# A nanobody against a Thorarchaeota sulfur carrier protein

The target is the molybdopterin synthase sulfur carrier subunit of a Thorarchaeota archaeon.

Target sequence: MKVKVKFFAHLSELTGKKPVFEVDVEEGATVSMLLDSLLVDRRIRDALLDENQEIRSNITVLKNGREIKLLAGMETKLSHGDELAVFPMLVGGR

Starting nanobody: QVQLQESGGGLVQPGGSLRLSCAASGTALSKSLAGWYRQAPGKERELVASIIGDDTTNYAESVEGRFTISRDNVKNTLYLQMNSLKPEDTAMYYCRDGLRPSWGQGTQVTVSS

Predicted structure:
């Protein structure tokens, strides 16, 4: 299934050209599985992960405009055509 | 659903060696990120070693040069070779597959002085 991913602010430079791109994932994939598939790219990995290989606390992830922390967090299920927005809070806020 | 099975822990003397194994049931281990964590009594869980892709490894400073993480994609198994063990390495050891929040029961490593 295909999920749209949009990187914001300085993260948008990691895609090279377009701020929005599609990722193919297997049916029943979660947010964690989609993000993990992106970590093969070193620049994405360094931007998203801290020294403990955890998602940086200043990174916010939305599914269809809703913060995943208000859903099932990293276990939030994805459907075909869903859109993930990934953005940093440069000053530790929203 | 995914379960991780850690094994290979035990009681060992200082200077000894152990090899930990992590096998996943269900979904195969990720090729992008995998790692070993440990938690000593009264302490927070900490990263010990990680591997991304086929050859990018990272180690906690306290284990650098003594521990080696590796992955066997044929056996779908993550390993941690632990050499020159010290009492401060005593902890419950857990493996992690990618960013999934799944933790196994762990395997106990005890290094008695």
């Amino acid at each position: 299934m295909k999920v749209k991913v949009k990187f914001f602010a300085h993260l948008s430079e990691l895609t090279g050209k377009k701020p929005v791109f599609e990722v193919d994932v297997e049916e029943g994939a979660t947010v964690s599985m989609l993000l993990d598939s992106l970590l093969v790219d070193r620049r994405i990995r360094d931007a998203l992960l801290d020294e403990n290989q955890e998602i940086r606390s200043n990174i916010t992830v939305l599914k269809n405009g809703r913060e995943i922390k208000l859903l099932a967090g990293m276990e939030t299920k994805l459907s075909h055509g869903d859109e993930l927005a990934v953005f940093p809070m440069l000053v530790g806020g929203r | 659903q995914v379960q991780l099975q850690e094994s290979g822990g035990g009681l060992v003397q200082p200077g000894g060696s152990l090899r930990l194994s992590c096998a996943a049931s269900g979904t195969a281990l990720s090729k992008s990120l995998a790692g070993w964590y440990r938690q000593a009594p009264g302490k927070e869980r900490e990263l010990v070693a990680s591997i991304i892709g086929d050859d990018t490894t990272n180690y906690a400073e306290s284990v650098e040069g003594r521990f080696t993480i590796s992955r066997d994609n044929v056996k779908n198994t993550l390993y941690l070779q632990m050499n020159s063990l010290k009492p401060e390495d005593t902890a419950m050891y857990y493996c992690r597959d990618g960013l999934r929040p799944s933790w196994g029961q762990g395997t106990q490593v005890t290094v008695s002085s």

Residues are numbered sequentially along each chain, without an antibody numbering scheme. All structures and outcomes here are computed predictions, and none has been measured.

The site combines a helical surface of the target, including Met33, Leu35, Asp36, Leu39 and Arg45, with loops carrying Asn52 to Ile55, Met74 and Glu75. The binder's CDR1 meets the helical part, its CDR2 and framework lie around the target's Asn52 and Gln53, and its CDR3 spans helix and loops. Each variant is compared with the reference, the best design so far, which is initially the starting nanobody.

## Around the target's Gln53 and Glu75

The first variant is Leu33Val/Ser50Pro/Thr56Val/Arg100Gln. The binder's Leu33 packs against the target's Leu39 and Gln53, its Ser50 against Gln53 and its Arg100 against Met33, while its Thr56 grazes the target's Arg45. Following these mutations, the binder is predicted to bind much more weakly. No reliable placement emerges. Shorter side chains may lose their reach, and proline may distort the CDR2 strand, but these effects cannot be separated.

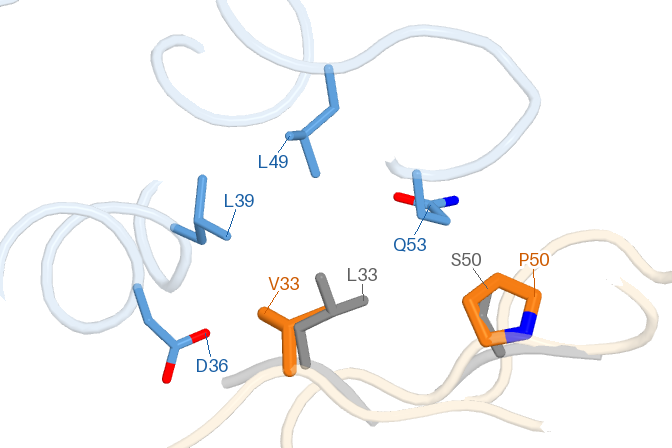
Leu33Val and Ser50Pro overlaid on the earlier pose near the target's Leu39 and Gln53, with old side chains gray, new ones orange and target residues blue. Only one of the repeated predictions is pictured each time, with dashes for its possible hydrogen bonds; some don't hold up in repeat predictions, and the text doesn't count them.

Ser50Asn/Arg96Pro/Arg100Asp/Pro101Ile changes the same binder Ser50 and Arg100, along with Arg96, which forms a salt bridge with the target's Glu54, and Pro101, which rests on the target's Glu75. If these mutations were made, binding would probably be severely compromised. The model cannot settle on a complex. Removing two positive charges and adding a negative one plausibly suits this acidic surface poorly.

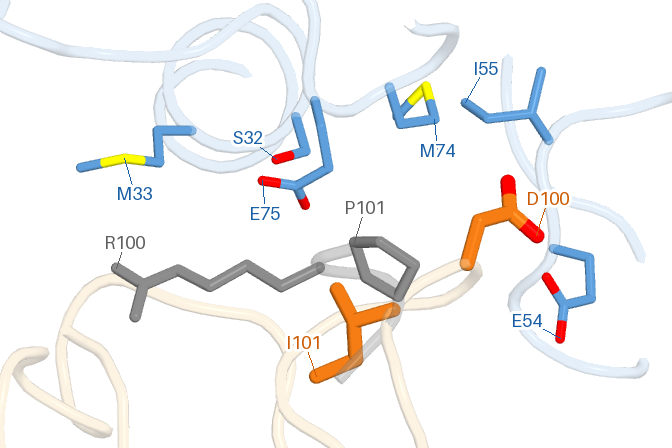
Arg100Asp and Pro101Ile on the earlier pose, near the target's Met33, Glu54 and Glu75.

In Ala28Ile/Thr56Asn/Thr57Ile/Pro101Ser, the binder's Ala28 and Thr57 have no lasting contact to give up, Thr56 only brushes the target's Arg45, and Pro101 lies on the target's Glu75. For this variant, the predicted affinity declines. Its position on the target is uncertain. Serine could loosen a loop that proline held in shape, though the other mutations may also contribute.

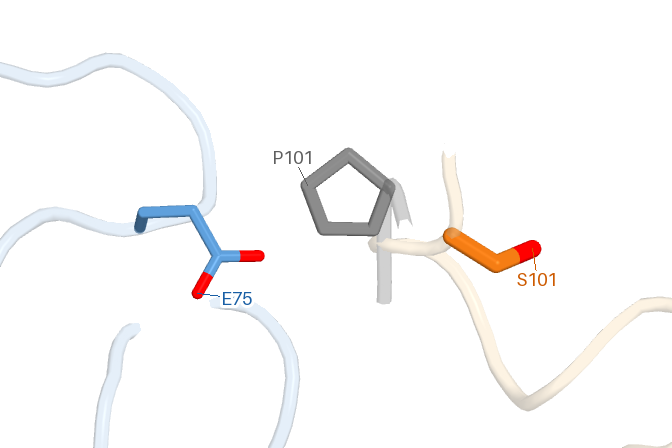
Pro101Ser beside the target's Glu75.

Ser50Trp alone replaces the small binder side chain that sits against the target's Gln53. Under this mutation, the modelled interface becomes weaker, and no dependable pose is found. The bulky indole ring probably lacks room between the two proteins.

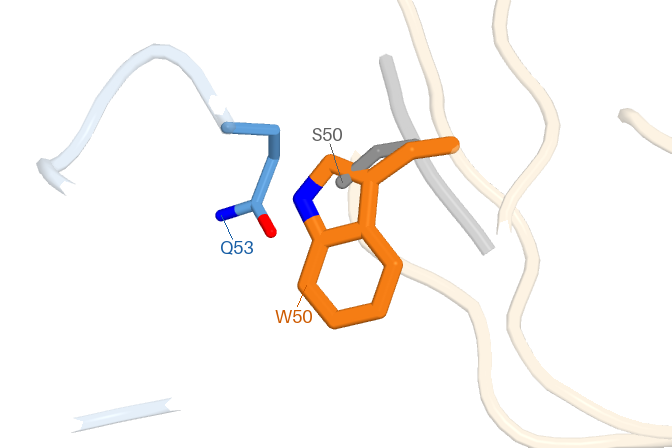
Ser50Trp beside the target's Gln53.

Arg100Phe puts an aromatic ring where the binder's arginine packs against the target's Met33. One would expect this variant to bind far more weakly than the reference. It has no convincing docked arrangement. Phenylalanine is often a good partner for methionine, so the result suggests that arginine's charge or flexibility matters more here than hydrophobicity.

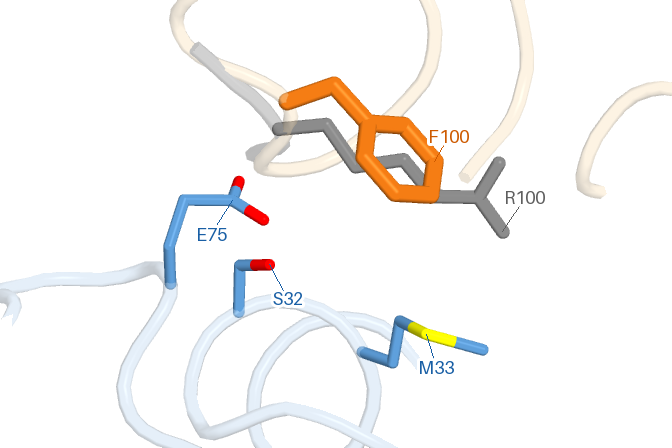
Arg100Phe on the earlier pose, with the target's Ser32, Met33 and Glu75.

## From the target's Asp36 to the neighboring loops

Consider Ser30Leu/Ser32Val/Thr56Tyr/Pro101Tyr. Both binder serines hydrogen-bond to the target's Asp36, with Ser32 also bonding to its backbone, while the binder's Thr56 and Pro101 sit by the target's Arg45 and Glu75. Relative to the reference, the predicted affinity is lowered. The binding geometry is unresolved. Leucine and valine side chains cannot donate hydrogen bonds, which may leave the target's carboxylate poorly satisfied.

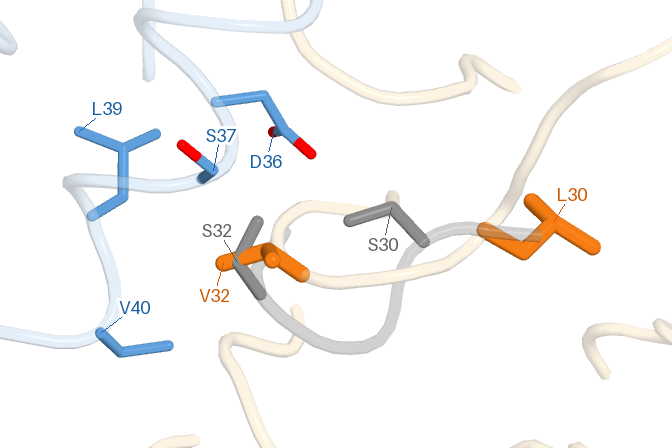
Ser32Val and Ser30Leu near the target's Asp36, Leu39 and Val40.

Pro101Arg places a positive charge where the binder's proline touches the target's Glu75. Following this mutation, the binder is predicted to bind much more weakly. The model offers no trustworthy complex, and so no evidence of a salt bridge. Arginine may be too long for this spot: an opposite charge nearby helps only if the geometry allows pairing.

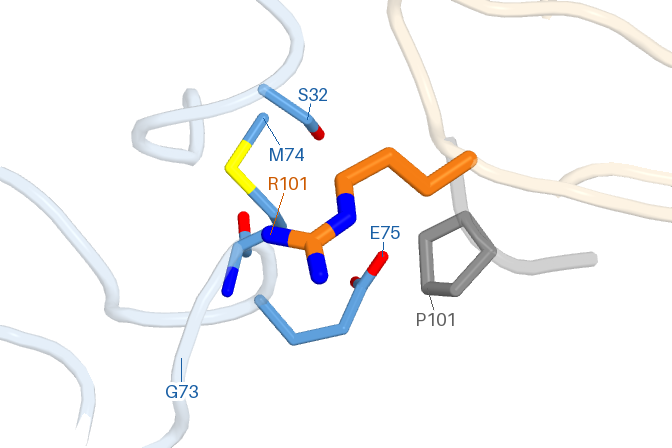
Pro101Arg on the earlier pose, near the target's Met74 and Glu75.

Ser50Asn, now by itself, modestly enlarges the binder residue against the target's Gln53. If this mutation were made, binding would probably be badly compromised. No clear pose results. With its present neighbors, the position may have no space for an amide, although there are no contacts to confirm this.

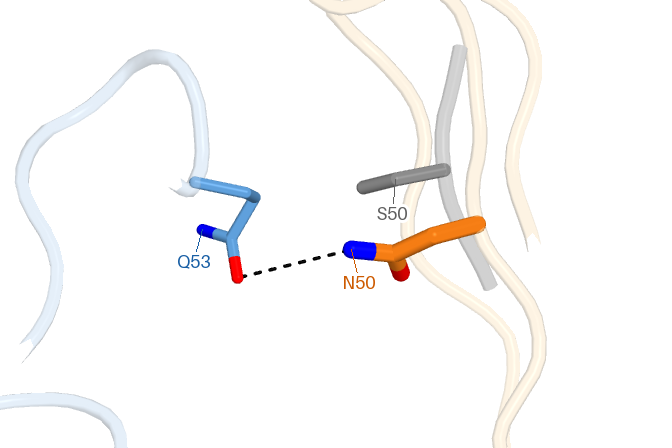
Ser50Asn next to the target's Gln53.

Ile52Thr/Gly98Leu/Arg100Glu/Pro101Val alters the binder's Ile52, which packs on the target's Arg45, and its Gly98, which skims the target's Asp36, plus the CDR3 contacts with the target's Met33 and Glu75. For this variant, the predicted affinity declines sharply, and the binder cannot be placed with confidence. Glutamate could be repelled by the acidic surface, and leucine could crowd a spot where glycine fits.

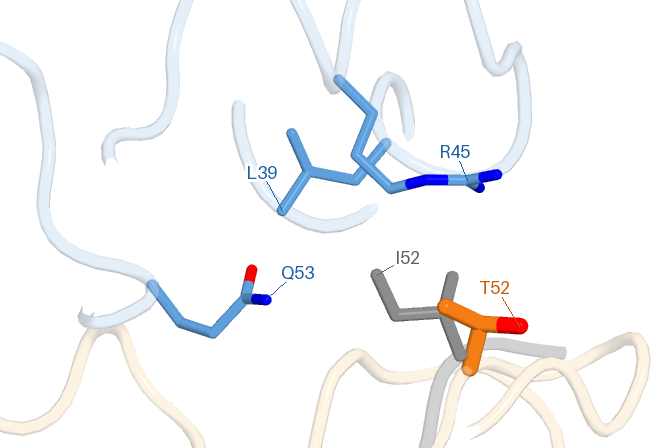
Ile52Thr on the earlier pose, among the target's Leu39, Arg45 and Gln53.

Ser32Arg/Ile52Tyr/Arg96Gly/Pro101His touches all three CDRs. Beforehand, the binder's Ser32 hydrogen-bonds to the target's Asp36, its Ile52 packs on Arg45, its Arg96 pairs with Glu54 and its Pro101 rests on Glu75. Under these mutations, the modelled interface becomes much stronger, and this variant becomes the reference.

The binder's Tyr52 keeps the packing on the target's Arg45 and adds a hydrogen bond to the target's Gln53. Its Arg32 lies against the target's Asp36, its His101 meets Ile55, and its Gly96 makes no lasting contact. The framework engages more fully: the binder's own Arg45 takes over the salt bridge with the target's Glu54, its Tyr37 bonds to the backbone of Gln53, and its Leu47 backbone bonds to Asn52. Meanwhile the binder's Ser30 lets go of the target's Asp36, and its Leu33 and Leu99 leave the target's Leu39. The binder seems to reseat itself, perhaps using space vacated at position 96, but no single mutation can take the credit.

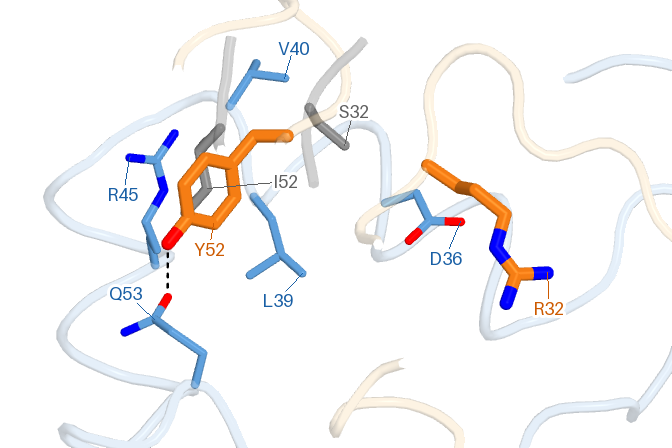
Ile52Tyr and Ser32Arg with the target's Asp36, Arg45 and Gln53.

## CDR1 and the helical face

Lys31Arg/Tyr52Ile/Gly96Arg/His101Gly restores two original residues and changes two others. In the reference, the binder's Lys31 grazes the target's Asp36, its Tyr52 engages Arg45 and Gln53, its Gly96 is free of contacts and its His101 touches Ile55. One would expect this variant to bind far more weakly.

The binder's Ile52 now packs on the target's Leu39 and Val40, while its Arg31 and Gly101 hold no steady contact. Its Arg96 reclaims the target's Glu54 and its Arg32 pairs with Asp36. However, the framework loses its salt bridge to the target's Glu54 and its bond to the Gln53 backbone, and the binder's Leu33 backbone releases the target's Asp36. The new charge pairs apparently do not make up for that network.

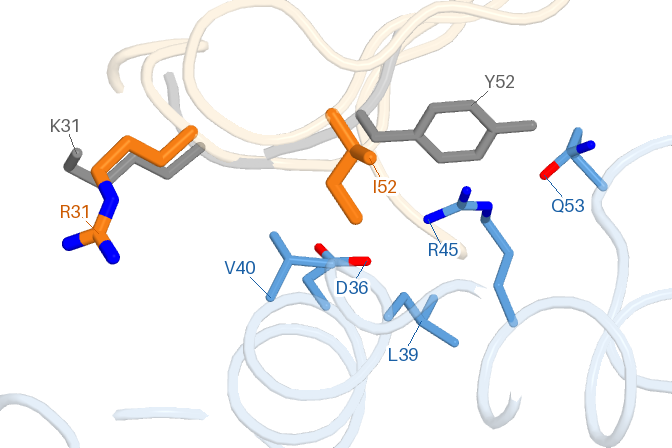
Tyr52Ile and Lys31Arg with the target's Asp36, Leu39, Val40, Arg45 and Gln53.

Consider Lys31Ser, at a binder position that only brushes the target's Asp36. Relative to the reference, the predicted affinity is lowered. Serine makes the same faint contact, and the binder's Leu33 regains the target's Leu39. These contacts do not explain the drop, though losing a positive charge near an acidic surface might.

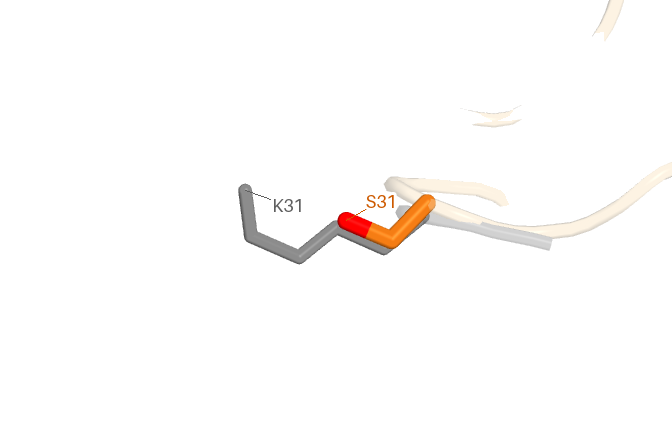
Lys31Ser, with no target residue near enough to be drawn.

Lys31Ser/Tyr52Leu/Asp54Arg/Leu99Tyr combines that mutation with changes to the binder's Tyr52, against the target's Arg45 and Gln53, its Asp54, against Val40, and its Leu99, nestled among Ser32, Leu35, Ile55 and Met74. Following these mutations, the binder is predicted to bind much more weakly. No credible pose remains. Leucine cannot supply tyrosine's hydrogen bond, and tyrosine at position 99 may overfill a largely hydrophobic pocket.

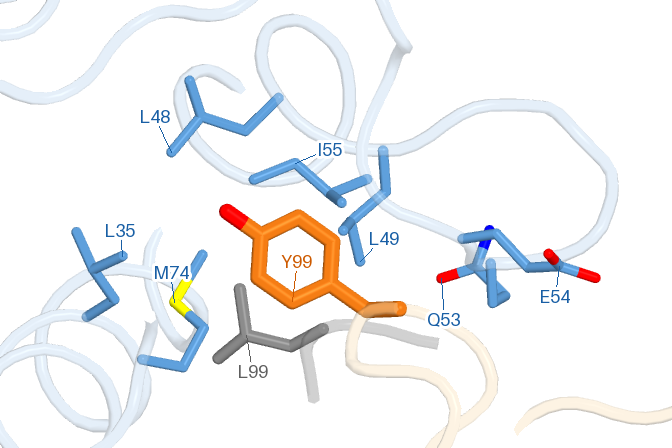
Leu99Tyr on the earlier pose, among the target's Leu35, Leu49, Ile55 and Met74.

Next is Leu33Ile/Ser50Arg/Gly98His/Arg100Leu. The backbone of the binder's Leu33 bonds to the target's Asp36, and that of its Gly98 bonds to the backbone of Ile55. The binder's Ser50 lightly touches the target's Gln53, and its Arg100 now hydrogen-bonds to the target's Ser32 and forms a salt bridge with Asp36. If these mutations were made, binding would probably be severely compromised. The complex is poorly defined. Leucine cannot replace arginine's polar contacts, and the added bulk at positions 50 and 98 may hold the surfaces apart.

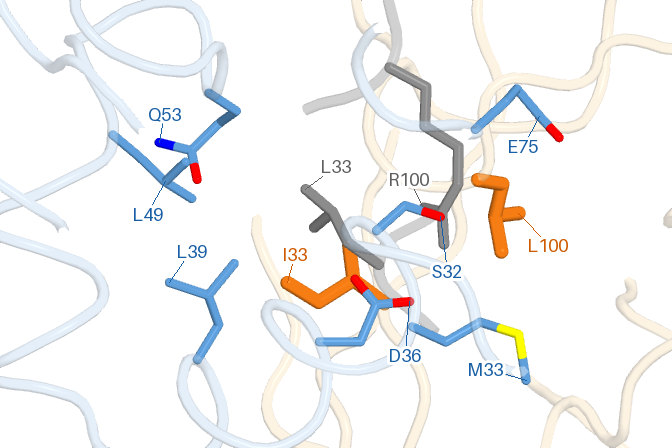
Leu33Ile and Arg100Leu near the target's Ser32, Asp36 and Leu39.

## CDR2 and the pocket under CDR3

Ser50Asn returns on the current reference, where the binder's serine makes only glancing contact with the target's Gln53. For this variant, the predicted affinity improves, and it becomes the reference. Asparagine packs against the target's Gln53, apparently filling a small gap that the reseated binder left open. The same mutation was strongly unfavorable in the starting design, so its effect depends on the surrounding residues.

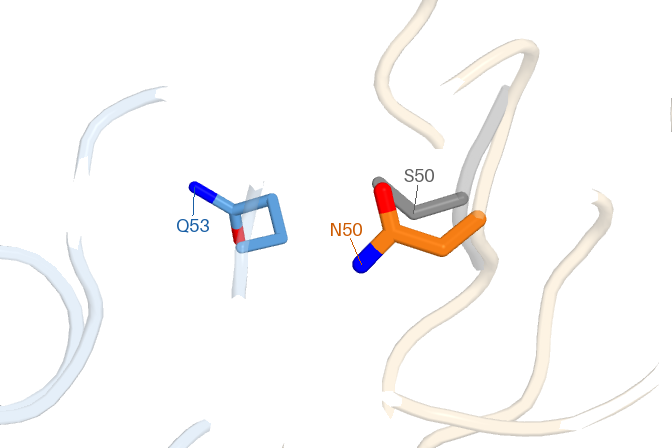
Ser50Asn against the target's Gln53.

Tyr52Gln/Gly98Tyr/Arg100Lys/His101Asn changes the binder residues that meet, in order, the target's Arg45 and Gln53, the Ile55 backbone, Ser32 and Asp36, and Glu54. Under these mutations, the modelled interface becomes much weaker, with no well-supported pose. Lysine keeps the charge but lacks arginine's broad hydrogen-bonding head, glutamine lacks tyrosine's flat ring, and a large residue at position 98 may obstruct backbone pairing. Any of these could contribute.

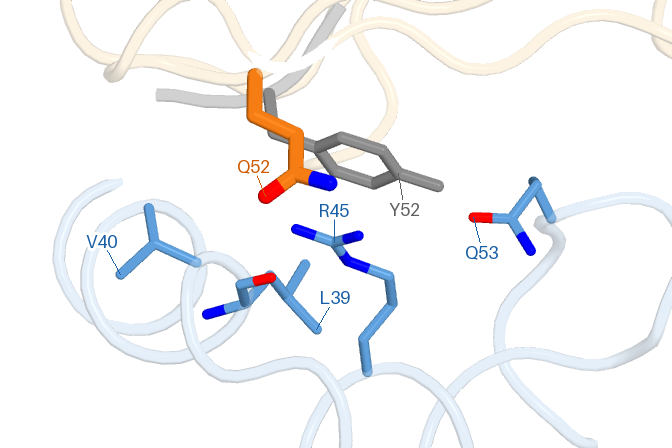
Tyr52Gln on the earlier pose, near the target's Arg45 and Gln53.

In Arg32Asn/Asp54Glu/Thr56Phe/His101Gln, the outgoing binder residues lie against the target's Asp36, Val40, Arg45 (only lightly) and Glu54, respectively. One would expect this variant to bind far more weakly than the reference. It docks in a different pose, with the binder's Phe56 on the target's Leu62, Glu67, Phe87 and Met89, and its Asn32 on the target's Phe8. The binder's Glu54 and Gln101 have no stable partners. An exposed aromatic ring may favor this other hydrophobic patch once the original contacts are disturbed.

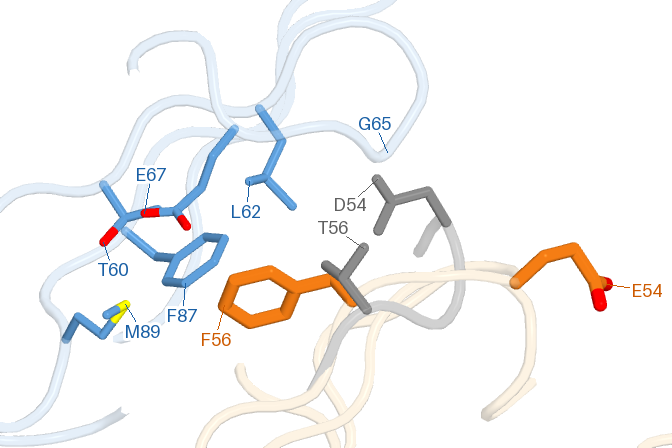
Thr56Phe and Asp54Glu, with the old binder laid onto the new pose, near the target's Leu62, Glu67, Phe87 and Met89.

Consider Leu99Phe, which enlarges the binder side chain lodged among the target's Ser32, Leu35, Ile55 and Met74. Relative to the reference, the predicted affinity is greatly lowered. The ring keeps the hydrophobic partners and also reaches the target's Asp36, Leu39 and Leu49, while the binder's Arg32 gains polar contacts with the target's Ser32 and Asp36. Yet the binder's Arg100 loses its bond to the target's Ser32, and its Arg45 loses a backbone hydrogen bond with the target's Asn52. The ring probably wedges the binder out of its preferred seat, even while touching more of the target.

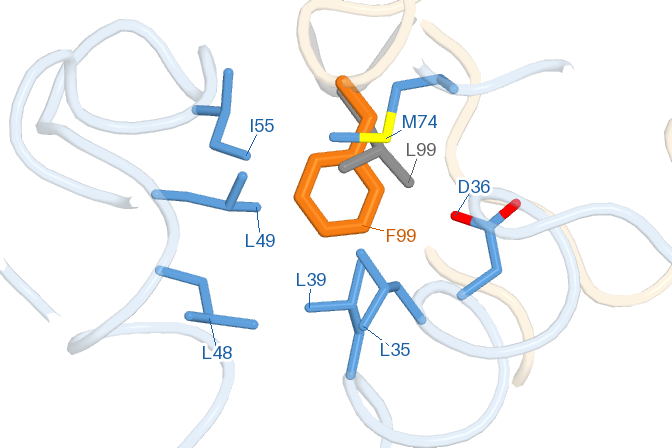
Leu99Phe among the target's Leu35, Leu39, Leu49, Ile55 and Met74.

## The overall design and its site

The best design carries Ser32Arg/Ser50Asn/Ile52Tyr/Arg96Gly/Pro101His. It is predicted to bind far better than the start, and its interface is modelled with confidence.

Final nanobody: QVQLQESGGGLVQPGGSLRLSCAASGTALSKRLAGWYRQAPGKERELVANIYGDDTTNYAESVEGRFTISRDNVKNTLYLQMNSLKPEDTAMYYCGDGLRHSWGQGTQVTVSS

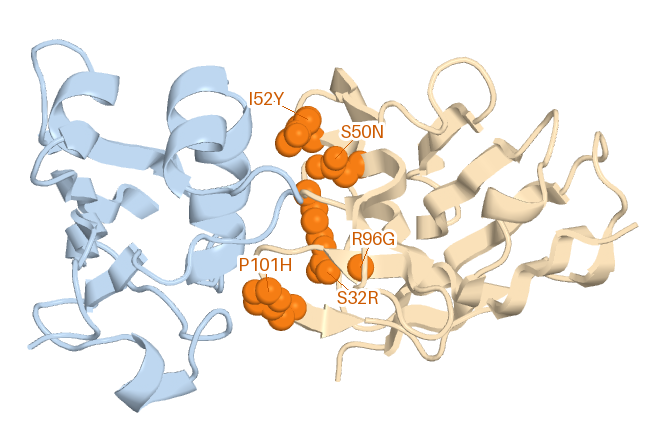
The final complex, with the target pale blue, the binder pale orange and side chains that differ from the start as orange spheres.

The predictions favor a hydrophobic anchor of moderate size surrounded by polar contacts. Leucine at binder position 99 suits the pocket formed by the target's Leu35, Ile55 and Met74. Beside it, the binder's Gly98 pairs with the target's Ile55 backbone, and its Arg100 engages the target's Ser32 and Asp36. Every variant replacing one of these three fares worse, although position 98 is never changed alone. In CDR1, the favored residues near the target's Asp36 are Lys31, Arg32 and Leu33.

Along the target's Asn52 to Glu54, the predictions favor close contact with the binder's framework Tyr37, Arg45 and Leu47. That arrangement comes with a set of binder residues introduced together: Arg32, a Tyr52 that both packs and hydrogen-bonds, a small Gly96 and His101. Asparagine at binder position 50 helps in this setting but not in the starting one.

The predictions disfavor aromatic rings at binder positions 99 and 100, tryptophan at 50, arginine at 101 and loss of positive charge near the target's Asp36. They also argue against extra packing or salt bridges that come at the expense of the framework's contacts with the target's loop.